Student: A leucine sits amid charged residues in a loop of the target, the siderophore-interacting protein from Flaviflexus. What does a binder need in order to fit it and its surroundings?

The target sequence is: MSVMSFEIPTRVKVPRELRARDLSVRDAKRLPGGFVRVTLGGDELEGFESTGPSDHCKLFVPAADGEMTGRHYTPLHVGGGEIAFDIVVHGDGPVSAWADSLPVGSPVRVGGPRSSLEFPVGASQLVLIGDASAFPPIRRWLAARPQTLPTTLILHGEGIEYFEDLDGVDVVRTPFDPSGDGIVKALSELELDGGTYVWAAGEAGTLIAARRWLRNESPVAREAVKVDGYWKQGLADRDHHAPIDPNDAE

The starting minibinder, 69 residues long, is: MTRREKIKAKILSDARDAYANGEFKPDDDPGDALFDLVDRLAGGNDSYLYELLAAIDDDLWAEFVRIMR

The two are predicted to dock like this:
Amino acid sequence: MSVMSFEIPTRVKVPRELRARDLSVRDAKRLPGGFVRVTLGGDELEGFESTGPSDHCKLFVPAADGEMTGRHYTPLHVGGGEIAFDIVVHGDGPVSAWADSLPVGSPVRVGGPRSSLEFPVGASQLVLIGDASAFPPIRRWLAARPQTLPTTLILHGEGIEYFEDLDGVDVVRTPFDPSGDGIVKALSELELDGGTYVWAAGEAGTLIAARRWLRNESPVAREAVKVDGYWKQGLADRDHHAPIDPNDAE
Amino acid sequence: MTRREKIKAKILSDARDAYANGEFKPDDDPGDALFDLVDRLAGGNDSYLYELLAAIDDDLWAEFVRIMR
């Protein structure tokens, strides 16, 4: 029996009406790995939908100077008229500082999601790559996956304690390395095939080598690789509010 | 005109200009397109982006989708 052909995994994009919602923090608690979970609620949450594991919303919060500041985060499902965001607090940005204050009662405006890119159909295996900025969407990926789908995490840098239960998932830990060479090494040791789906997010520079390797050295289809540069070291001199751009993966 | 009404008018005026300039592609997602337009309008000012997003209501959304069609 031949099993040489693979179905290339695909994702469906579900459009969403763009809305801003004025919510407030109902609860804030520290999580392992340097995260704070802020739980939001309010009447404007009615009709909120997010069905893609890497969906993102722009959160606007009061900064220390009283001005509003906004950053993109992945919504987590909480149920019961509430929505949560897990925010890594080891960074030096104003949303990180706001979350670290455990800001119960704070106003929060949530913009989006603009659309949902749903879980891939037809994948024979899943590879998820990220630093701490990507751990919350990786949590959504793990929750959405079929239990029979072989899955490997390549976790780059600190904060892995955020994940409490990784049973049934292969985990490769790599120390933070600006070159991204450890990520490429981890990828090269996997049994990748034409039915593999790869999602990667985090510091943009650390992901360049992996994206090149996947395109040039691996059997993974170009359309089955999605790399999102969530942040960039040294970008403070160019754009303090750089959006997460899922379409910049040409 | 209220400030909110001025903002809605500005968003729709810029949307009409973007259409006239060929900036919308046939398969563009309306939510992405509207966000990108208001984000560009805000020019890196998060307080203004917040205000622009707050102006989006059912009437503005429907008209924007009609413009980009």
């Amino acid at each position: 029996m031949s099993v040489m052909s693979f179905e290339i995994p695909t994702r469906v994009k579900v459009p969403r009406e763009l809305r801003a919602r004025d919510l407030s923090v109902r609860d804030a608690k520290r999580l392992p790995g340097g995260f704070v979970r802020v739980t939001l609620g309010g009447d404007e949450l009615e009709g909120f939908e997010s069905t893609g594991p890497s969906d993102h919303c722009k959160l606007f919060v009061p900064a220390a100077d009283g001005e509003m500041t906004g950053r993109h985060y992945t919504p987590l499902h909480v149920g019961g008229g509430e929505i949560a965001f897990d925010i890594v607090v080891h960074g030096d940005g104003p949303v990180s500082a706001w979350a670290d204050s455990l800001p119960v009662g704070s106003p929060v405006r949530v913009g989006g999601p603009r659309s949902s890119l749903e879980f891939p159909v037809g994948a024979s295996q899943l590879v998820l790559i990220g630093d701490a900025s990507a751990f919350p969407p990786i949590r959504r990926w793990l929750a959405a996956r079929p239990q029979t789908l072989p899955t490997t995490l390549i976790l780059h840098g600190e904060g892995i304690e955020y994940f409490e239960d990784l049973d049934g998932v292969d985990v490769v830990r790599t120390p933070f390395d600006p070159s991204g060479d450890g990520i490429v090494k981890a990828l090269s040791e996997l049994e990748l095939d034409g039915g593999t789906y790869v999602w990667a997010a985090g510091e943009a520079g650390t992901l360049i080598a992996a994206r090149r390797w996947l395109r040039n050295e691996s059997p993974v289809a170009r359309e089955a690789v999605k790399v999102d540069g969530y942040w960039k070291q040294g970008l403070a001199d160019r754009d303090h509010h750089a959006p997460i751009d899922p379409n910049d993966a040409e | 005109m209220t400030r909110r009404e001025k903002i809605k008018a500005k968003i729709l005026s810029d949307a009409r200009d973007a259409y006239a300039n060929g900036e919308f592609k046939p398969d563009d997602d309306p939510g992405d397109a509207l966000f990108d337009l208001v984000d560009r309008l805000a020019g890196g000012n998060d307080s203004y982006l917040y205000e622009l997003l707050a102006a989006i209501d059912d009437d503005l959304w429907a008209e924007f989708v009609r413009i980009m069609r």

Tutor: Nothing here is measured in a lab; the structures and the effects of replacements are all computed. That leucine is target L18, and the site also includes target F60 on a strand and basic side chains such as K13, K58 and R114. Each candidate is compared with the incumbent, the best design so far.

Student: Would L34I likely compromise the binder's hold on the target?

Tutor: Yes, the predicted hold is far weaker. Binder L34, in helix 2, rests against target L18, whereas with isoleucine the binder has no reliable placement. Isoleucine is just as oily but branches next to the backbone, so it may fit both the helix and its partner less well.

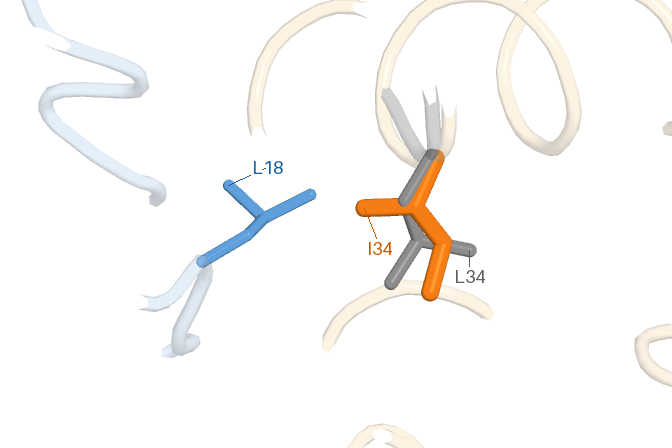
L34I is overlaid on the incumbent's pose near target L18, with the old side chain gray, the new one orange and target residues blue. Each close-up shows one of several predicted models, with close polar atoms joined by dashes; the text goes by what most predictions agree on, which may be fewer bonds.

Student: Tell me whether D46L improves affinity.

Tutor: No, predicted affinity drops sharply. Binder D46, in helix 3, lies against target T69 and hydrogen-bonds to the backbone of G70. Leucine's side chain cannot make that bond, which may be why this candidate finds no convincing pose.

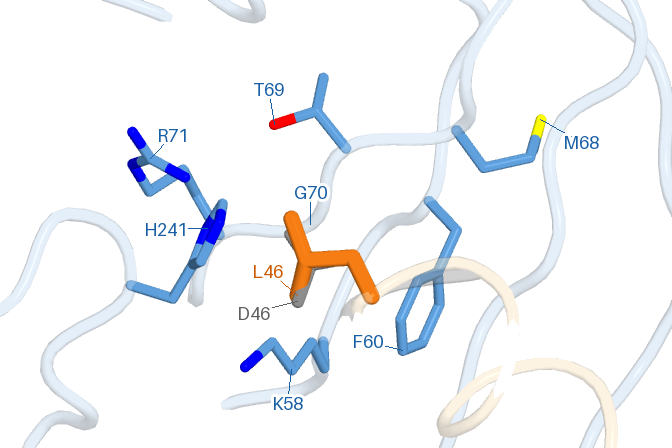
D46L is overlaid on the incumbent's pose near target K58, T69, G70 and R71.

Student: Would I56Y help or hurt the interaction?

Tutor: It is predicted to hurt badly. Binder I56 reaches from a loop to target L18, and with tyrosine the docking becomes uncertain. A long ring with a polar tip is plausibly too bulky for this spot.

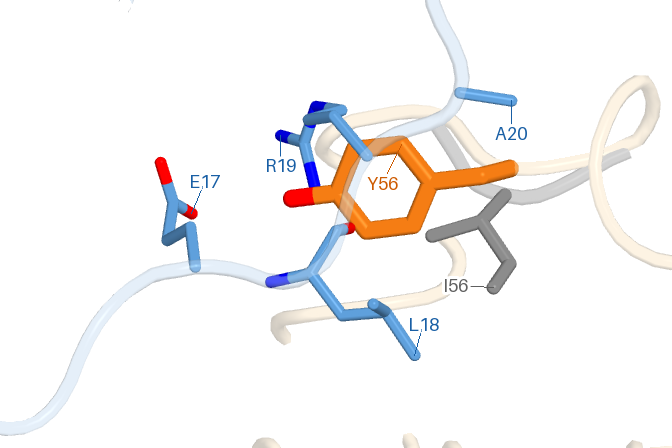
I56Y is superimposed on the incumbent's pose beside target E17, L18, R19 and A20.

Student: If S47F goes into the binder, is the complex more or less stable?

Tutor: Much less stable, as modelled. Binder S47, in helix 3, hydrogen-bonds to target E67, and the candidate has no dependable pose. Phenylalanine would put a large nonpolar ring beside a carboxylate while removing its partner, a likely mismatch.

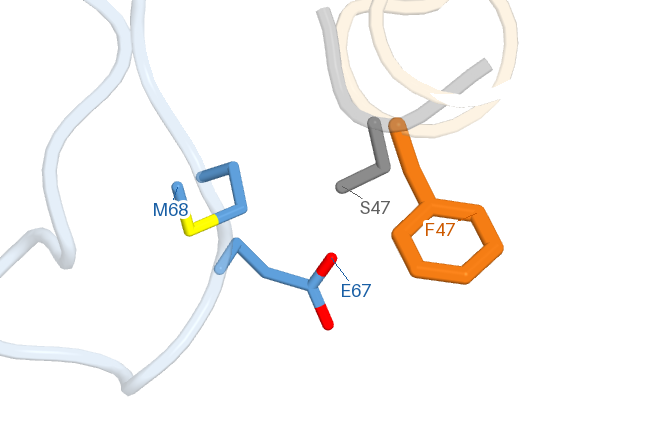
S47F is laid over the incumbent's pose next to target E67 and M68.

Student: What happens to binding in the L53K candidate?

Tutor: Predicted binding falls a long way. Binder L53, in helix 3, touches both target L18 and F60, while the lysine version cannot be placed with confidence. Burying a charge between those hydrophobic side chains is probably costly. The starting design remains the incumbent.

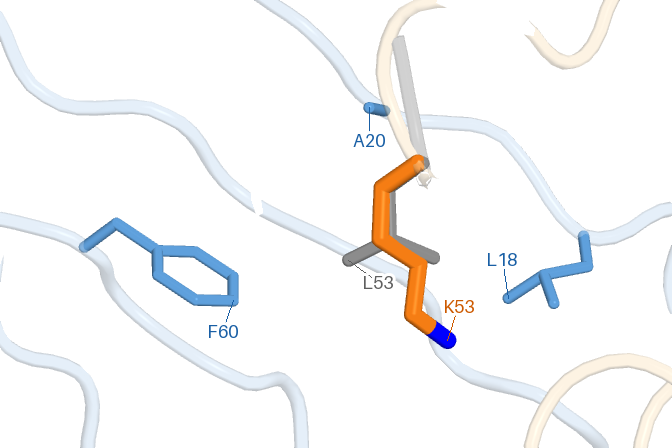
L53K is overlaid on the incumbent's pose among target L18, A20 and F60.

Student: Is Y50Q likely to compromise the hold?

Tutor: Unlikely; the computed hold stays about the same. Binder Y50, in helix 3, lies against target F60, M68 and R109 and hydrogen-bonds to R109. The candidate adopts a different pose, where Q50 touches and hydrogen-bonds to target K232. The tie therefore says little about how glutamine suits the original site, and the incumbent stays.

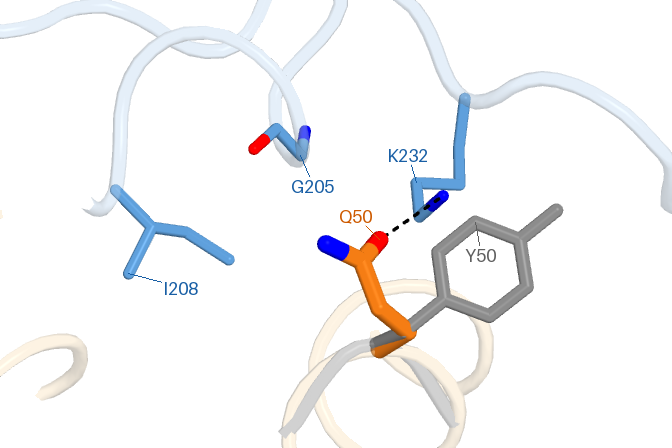
Y50Q appears in its new pose near target G205, I208 and K232, with the old binder superimposed.

Student: Can you tell me whether D36N improves affinity?

Tutor: Yes, predicted affinity improves. Binder D36, in helix 2, forms a salt bridge with target R114, which N36 only grazes. Elsewhere, binder S47 gains a hydrogen bond to the backbone of target M68. Giving up the charge may let the binder settle a little differently, though the local contacts alone don't explain the gain. D36N is carried forward.

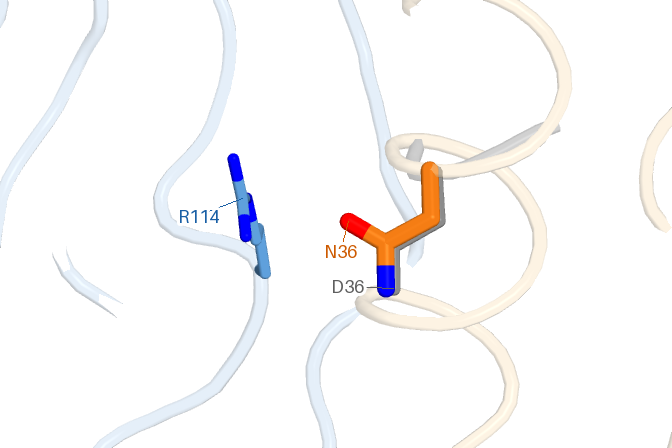
D36N is shown beside target R114.

Student: Would adding D29L help or hurt?

Tutor: It helps greatly, by prediction. Binder D29, in a loop, rests on target K13. Leucine keeps that contact and also reaches target P15, while binder D32 gains a hydrogen bond to target S115. The proline ring and the lysine's carbon stem offer a nonpolar surface, which probably suits leucine better than aspartate. The incumbent is now D36N+D29L.

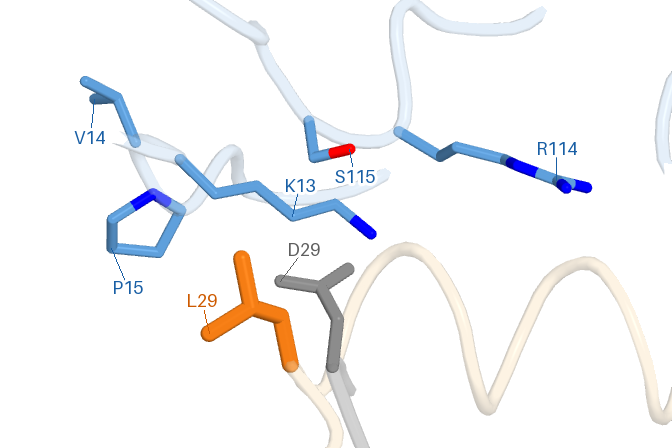
D29L is shown with target K13, V14, P15, R114 and S115.

Student: With S47E in the binder, would the complex be more or less stable?

Tutor: Far less stable in the prediction. Binder S47 now hydrogen-bonds to both target E67 and the M68 backbone, and glutamate leaves no trustworthy pose. It lacks serine's donor hydroxyl and would bring a negative charge up to target E67, so repulsion is a reasonable inference.

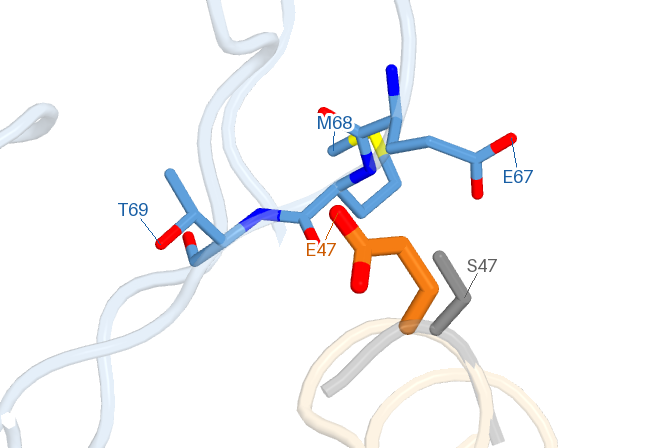
S47E is laid over the incumbent's pose near target E67, M68 and T69.

Student: What happens to binding with D46S?

Tutor: It is expected to go down steeply. In this incumbent, binder D46 hydrogen-bonds to target T69 and the G70 backbone and forms a salt bridge with R71, though it also sits near the like charge of target D237. Serine merely brushes target F60, M68, T69 and G70, and binder S47 loses its bond to the M68 backbone. A shorter, uncharged side chain seems unable to anchor this part of the helix.

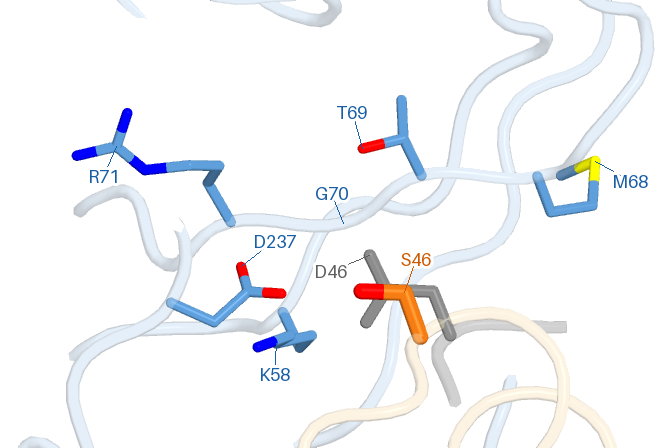
D46S is shown among target K58, M68, T69, G70, R71 and D237.

Student: Would Y50S likely compromise the hold on the target?

Tutor: Unlikely; the modelled hold tightens. Binder Y50 contacts target F60, M68 and R109, with a hydrogen bond from its own backbone to R109. Serine gives up M68 but keeps the F60 contact and the backbone bond, and adds a side-chain bond to R109. Binder L53 and A54 pick up packing against target L18 and R109, respectively, so the smaller residue may let helix 3 sit closer. The incumbent becomes D36N+D29L+Y50S.

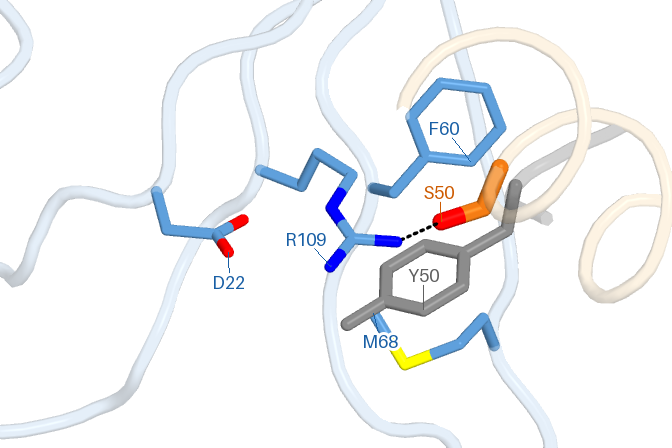
Y50S is shown with target D22, F60, M68 and R109.

Student: Does L53A improve this binder's affinity?

Tutor: No, computed affinity drops heavily. Binder L53 spans target L18 and F60, but with alanine the binder docks differently, with A53 against target W231. Taken with L53K, this suggests that the position needs both bulk and hydrophobicity.

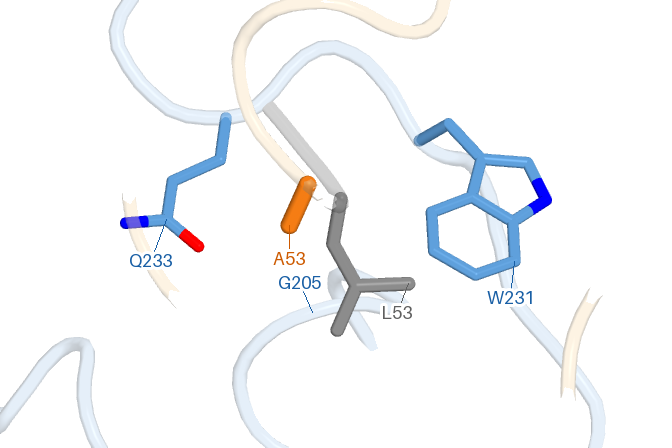
L53A appears in its new pose near target G205, W231 and Q233, with the old binder superimposed.

Student: Would S47N help or hurt the interaction?

Tutor: Neither, really, as predicted. Asparagine keeps serine's hydrogen bonds to target E67 and the M68 backbone, and adds some packing against M68. Unlike phenylalanine or glutamate, it is a compact, neutral donor, which appears to be what this spot accepts. The incumbent keeps S47.

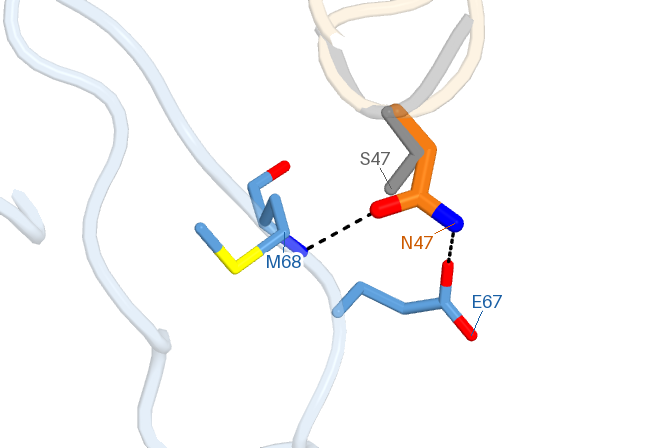
S47N is shown beside target E67 and M68.

Student: If G31V goes in, is the complex more or less stable?

Tutor: The predicted complex is much less stable. Binder G31, in helix 2, only skims target R16, L18 and R114, yet valine leaves the binder without a credible placement. There may be no room for a side chain, or the backbone may need glycine's flexibility; such light contacts don't settle which.

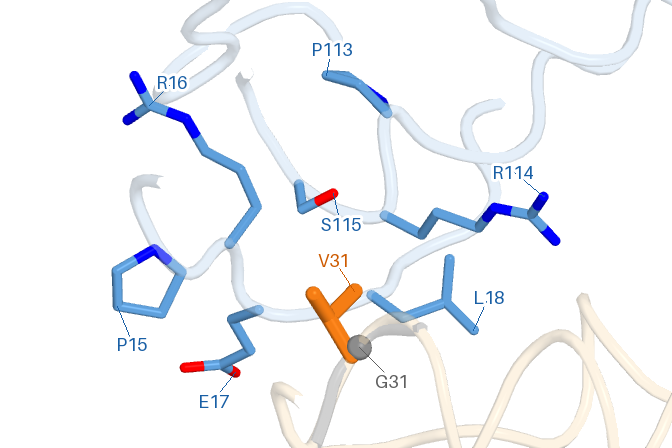
G31V is overlaid on the incumbent's pose near target residues including R16, L18 and R114.

Student: What happens to binding in the D58N candidate?

Tutor: Predicted binding stays about where it is. Binder D58, in helix 4, forms a salt bridge with target R19 but lies near the negative E17. Asparagine hydrogen-bonds to R19 instead, so the lost attraction and the relieved repulsion may cancel. The incumbent is unchanged.

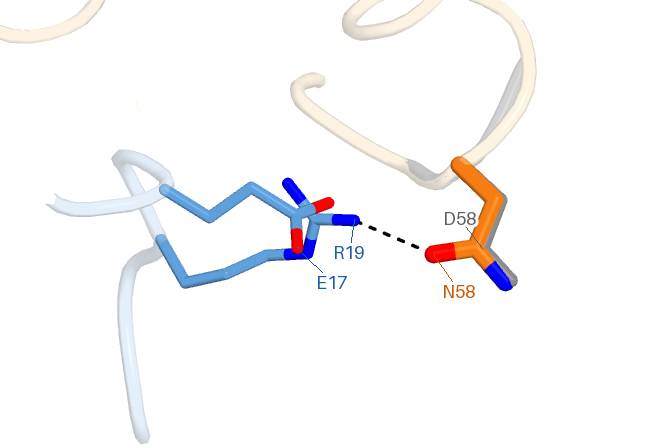
D58N is shown with target E17 and R19.

Student: Now that the binder carries Y50S, would D46S likely compromise its hold?

Tutor: Yes, severely again, by prediction. Here binder D46 forms salt bridges with target K58 and R71, touches T69 and bonds to the G70 backbone. Serine keeps no lasting contact and the pose shifts, with binder F35 leaving target H72 and binder S47 losing target E67. Since leucine also fares poorly here, the carboxylate is probably what matters.

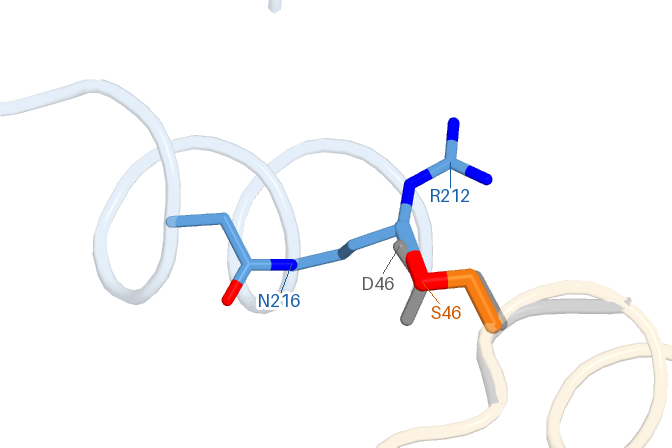
D46S appears in its new pose near target R212 and N216, with the old binder superimposed.

Student: Tell me whether D32E improves affinity for the target.

Tutor: No, predicted affinity is roughly steady. Binder D32, in helix 2, forms salt bridges with target K13 and R114 and hydrogen-bonds to S115. Glutamate keeps the K13 bridge and the S115 bond but only leans on R114. Binder F35 also loses target H72, and binder N36 loses a hydrogen bond that it makes to target R114 in this incumbent. Extra packing by the longer side chain may offset those losses. D32 stays.

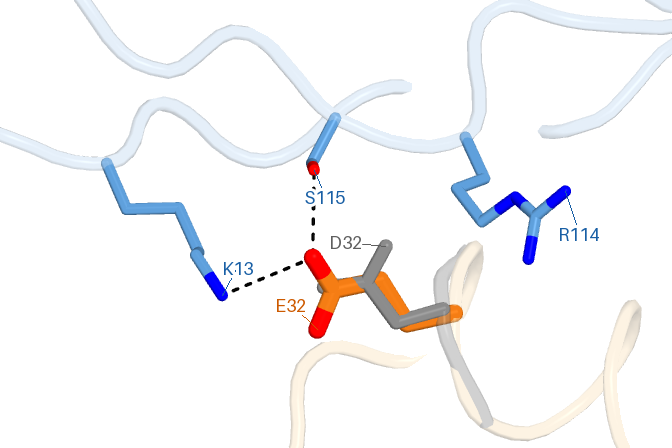
D32E is shown among target K13, R114 and S115.

Student: Would D58S help or hurt?

Tutor: Neither, in the computed comparison. Serine gives up binder D58's salt bridge with target R19 and scarcely reaches E17. As with asparagine, an attraction and a repulsion go together, suggesting that this position contributes little on balance. The incumbent stands.

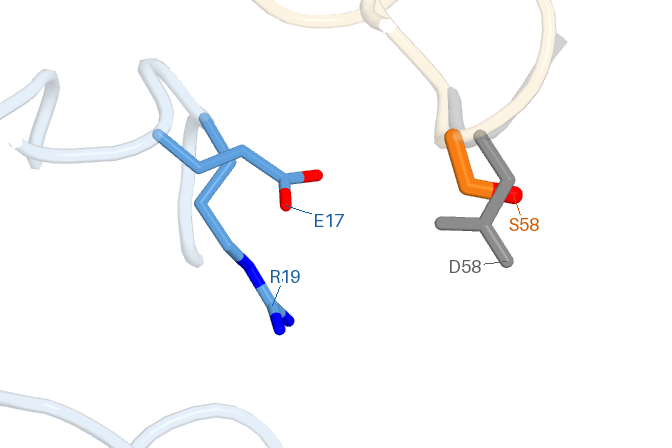
D58S is shown beside target E17 and R19.

Student: Which design ranks best overall?

Tutor: D29L+D36N+Y50S, which ranks far above the start and has a confidently predicted interface.

Its sequence is: MTRREKIKAKILSDARDAYANGEFKPDDLPGDALFNLVDRLAGGNDSYLSELLAAIDDDLWAEFVRIMR

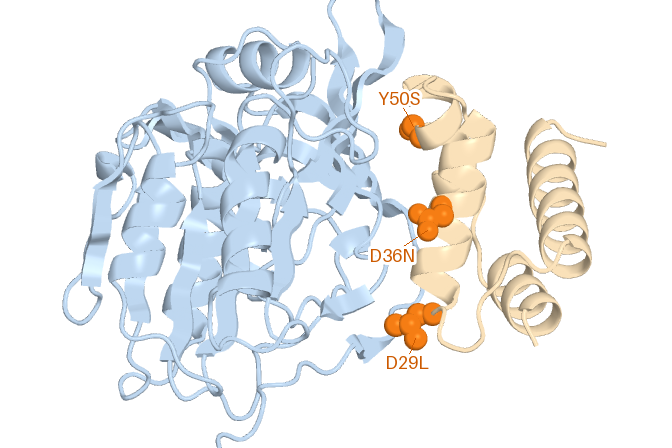
The whole final complex shows the target in pale blue and the binder in pale orange, with the side chains of D29L+D36N+Y50S as orange spheres.

Student: So what does this target want from a binder?

Tutor: The predictions favor a closely fitted hydrophobic center. Binder L34, F35, L53, I56 and W61 surround target L18, while binder L49 and L53 cover target F60, though F35, L49 and W61 are supported by contacts alone. Leucine at binder position 29 adds nonpolar packing against target K13 and P15.

Around that center, they favor binder D46 facing target K58, R71 and the G70 backbone, a small neutral donor at binder 47 for target E67, and serine at binder 50 beside target R109. On the binder, asparagine outranks aspartate at 36, either acid serves at 32, and 58 tolerates aspartate, asparagine or serine, so salt bridges differ widely in apparent value.

The predictions argue against isoleucine at binder 34, tyrosine at 56, valine in place of G31, a short or charged residue at 53, an aromatic or acidic one at 47, and losing the carboxylate at 46.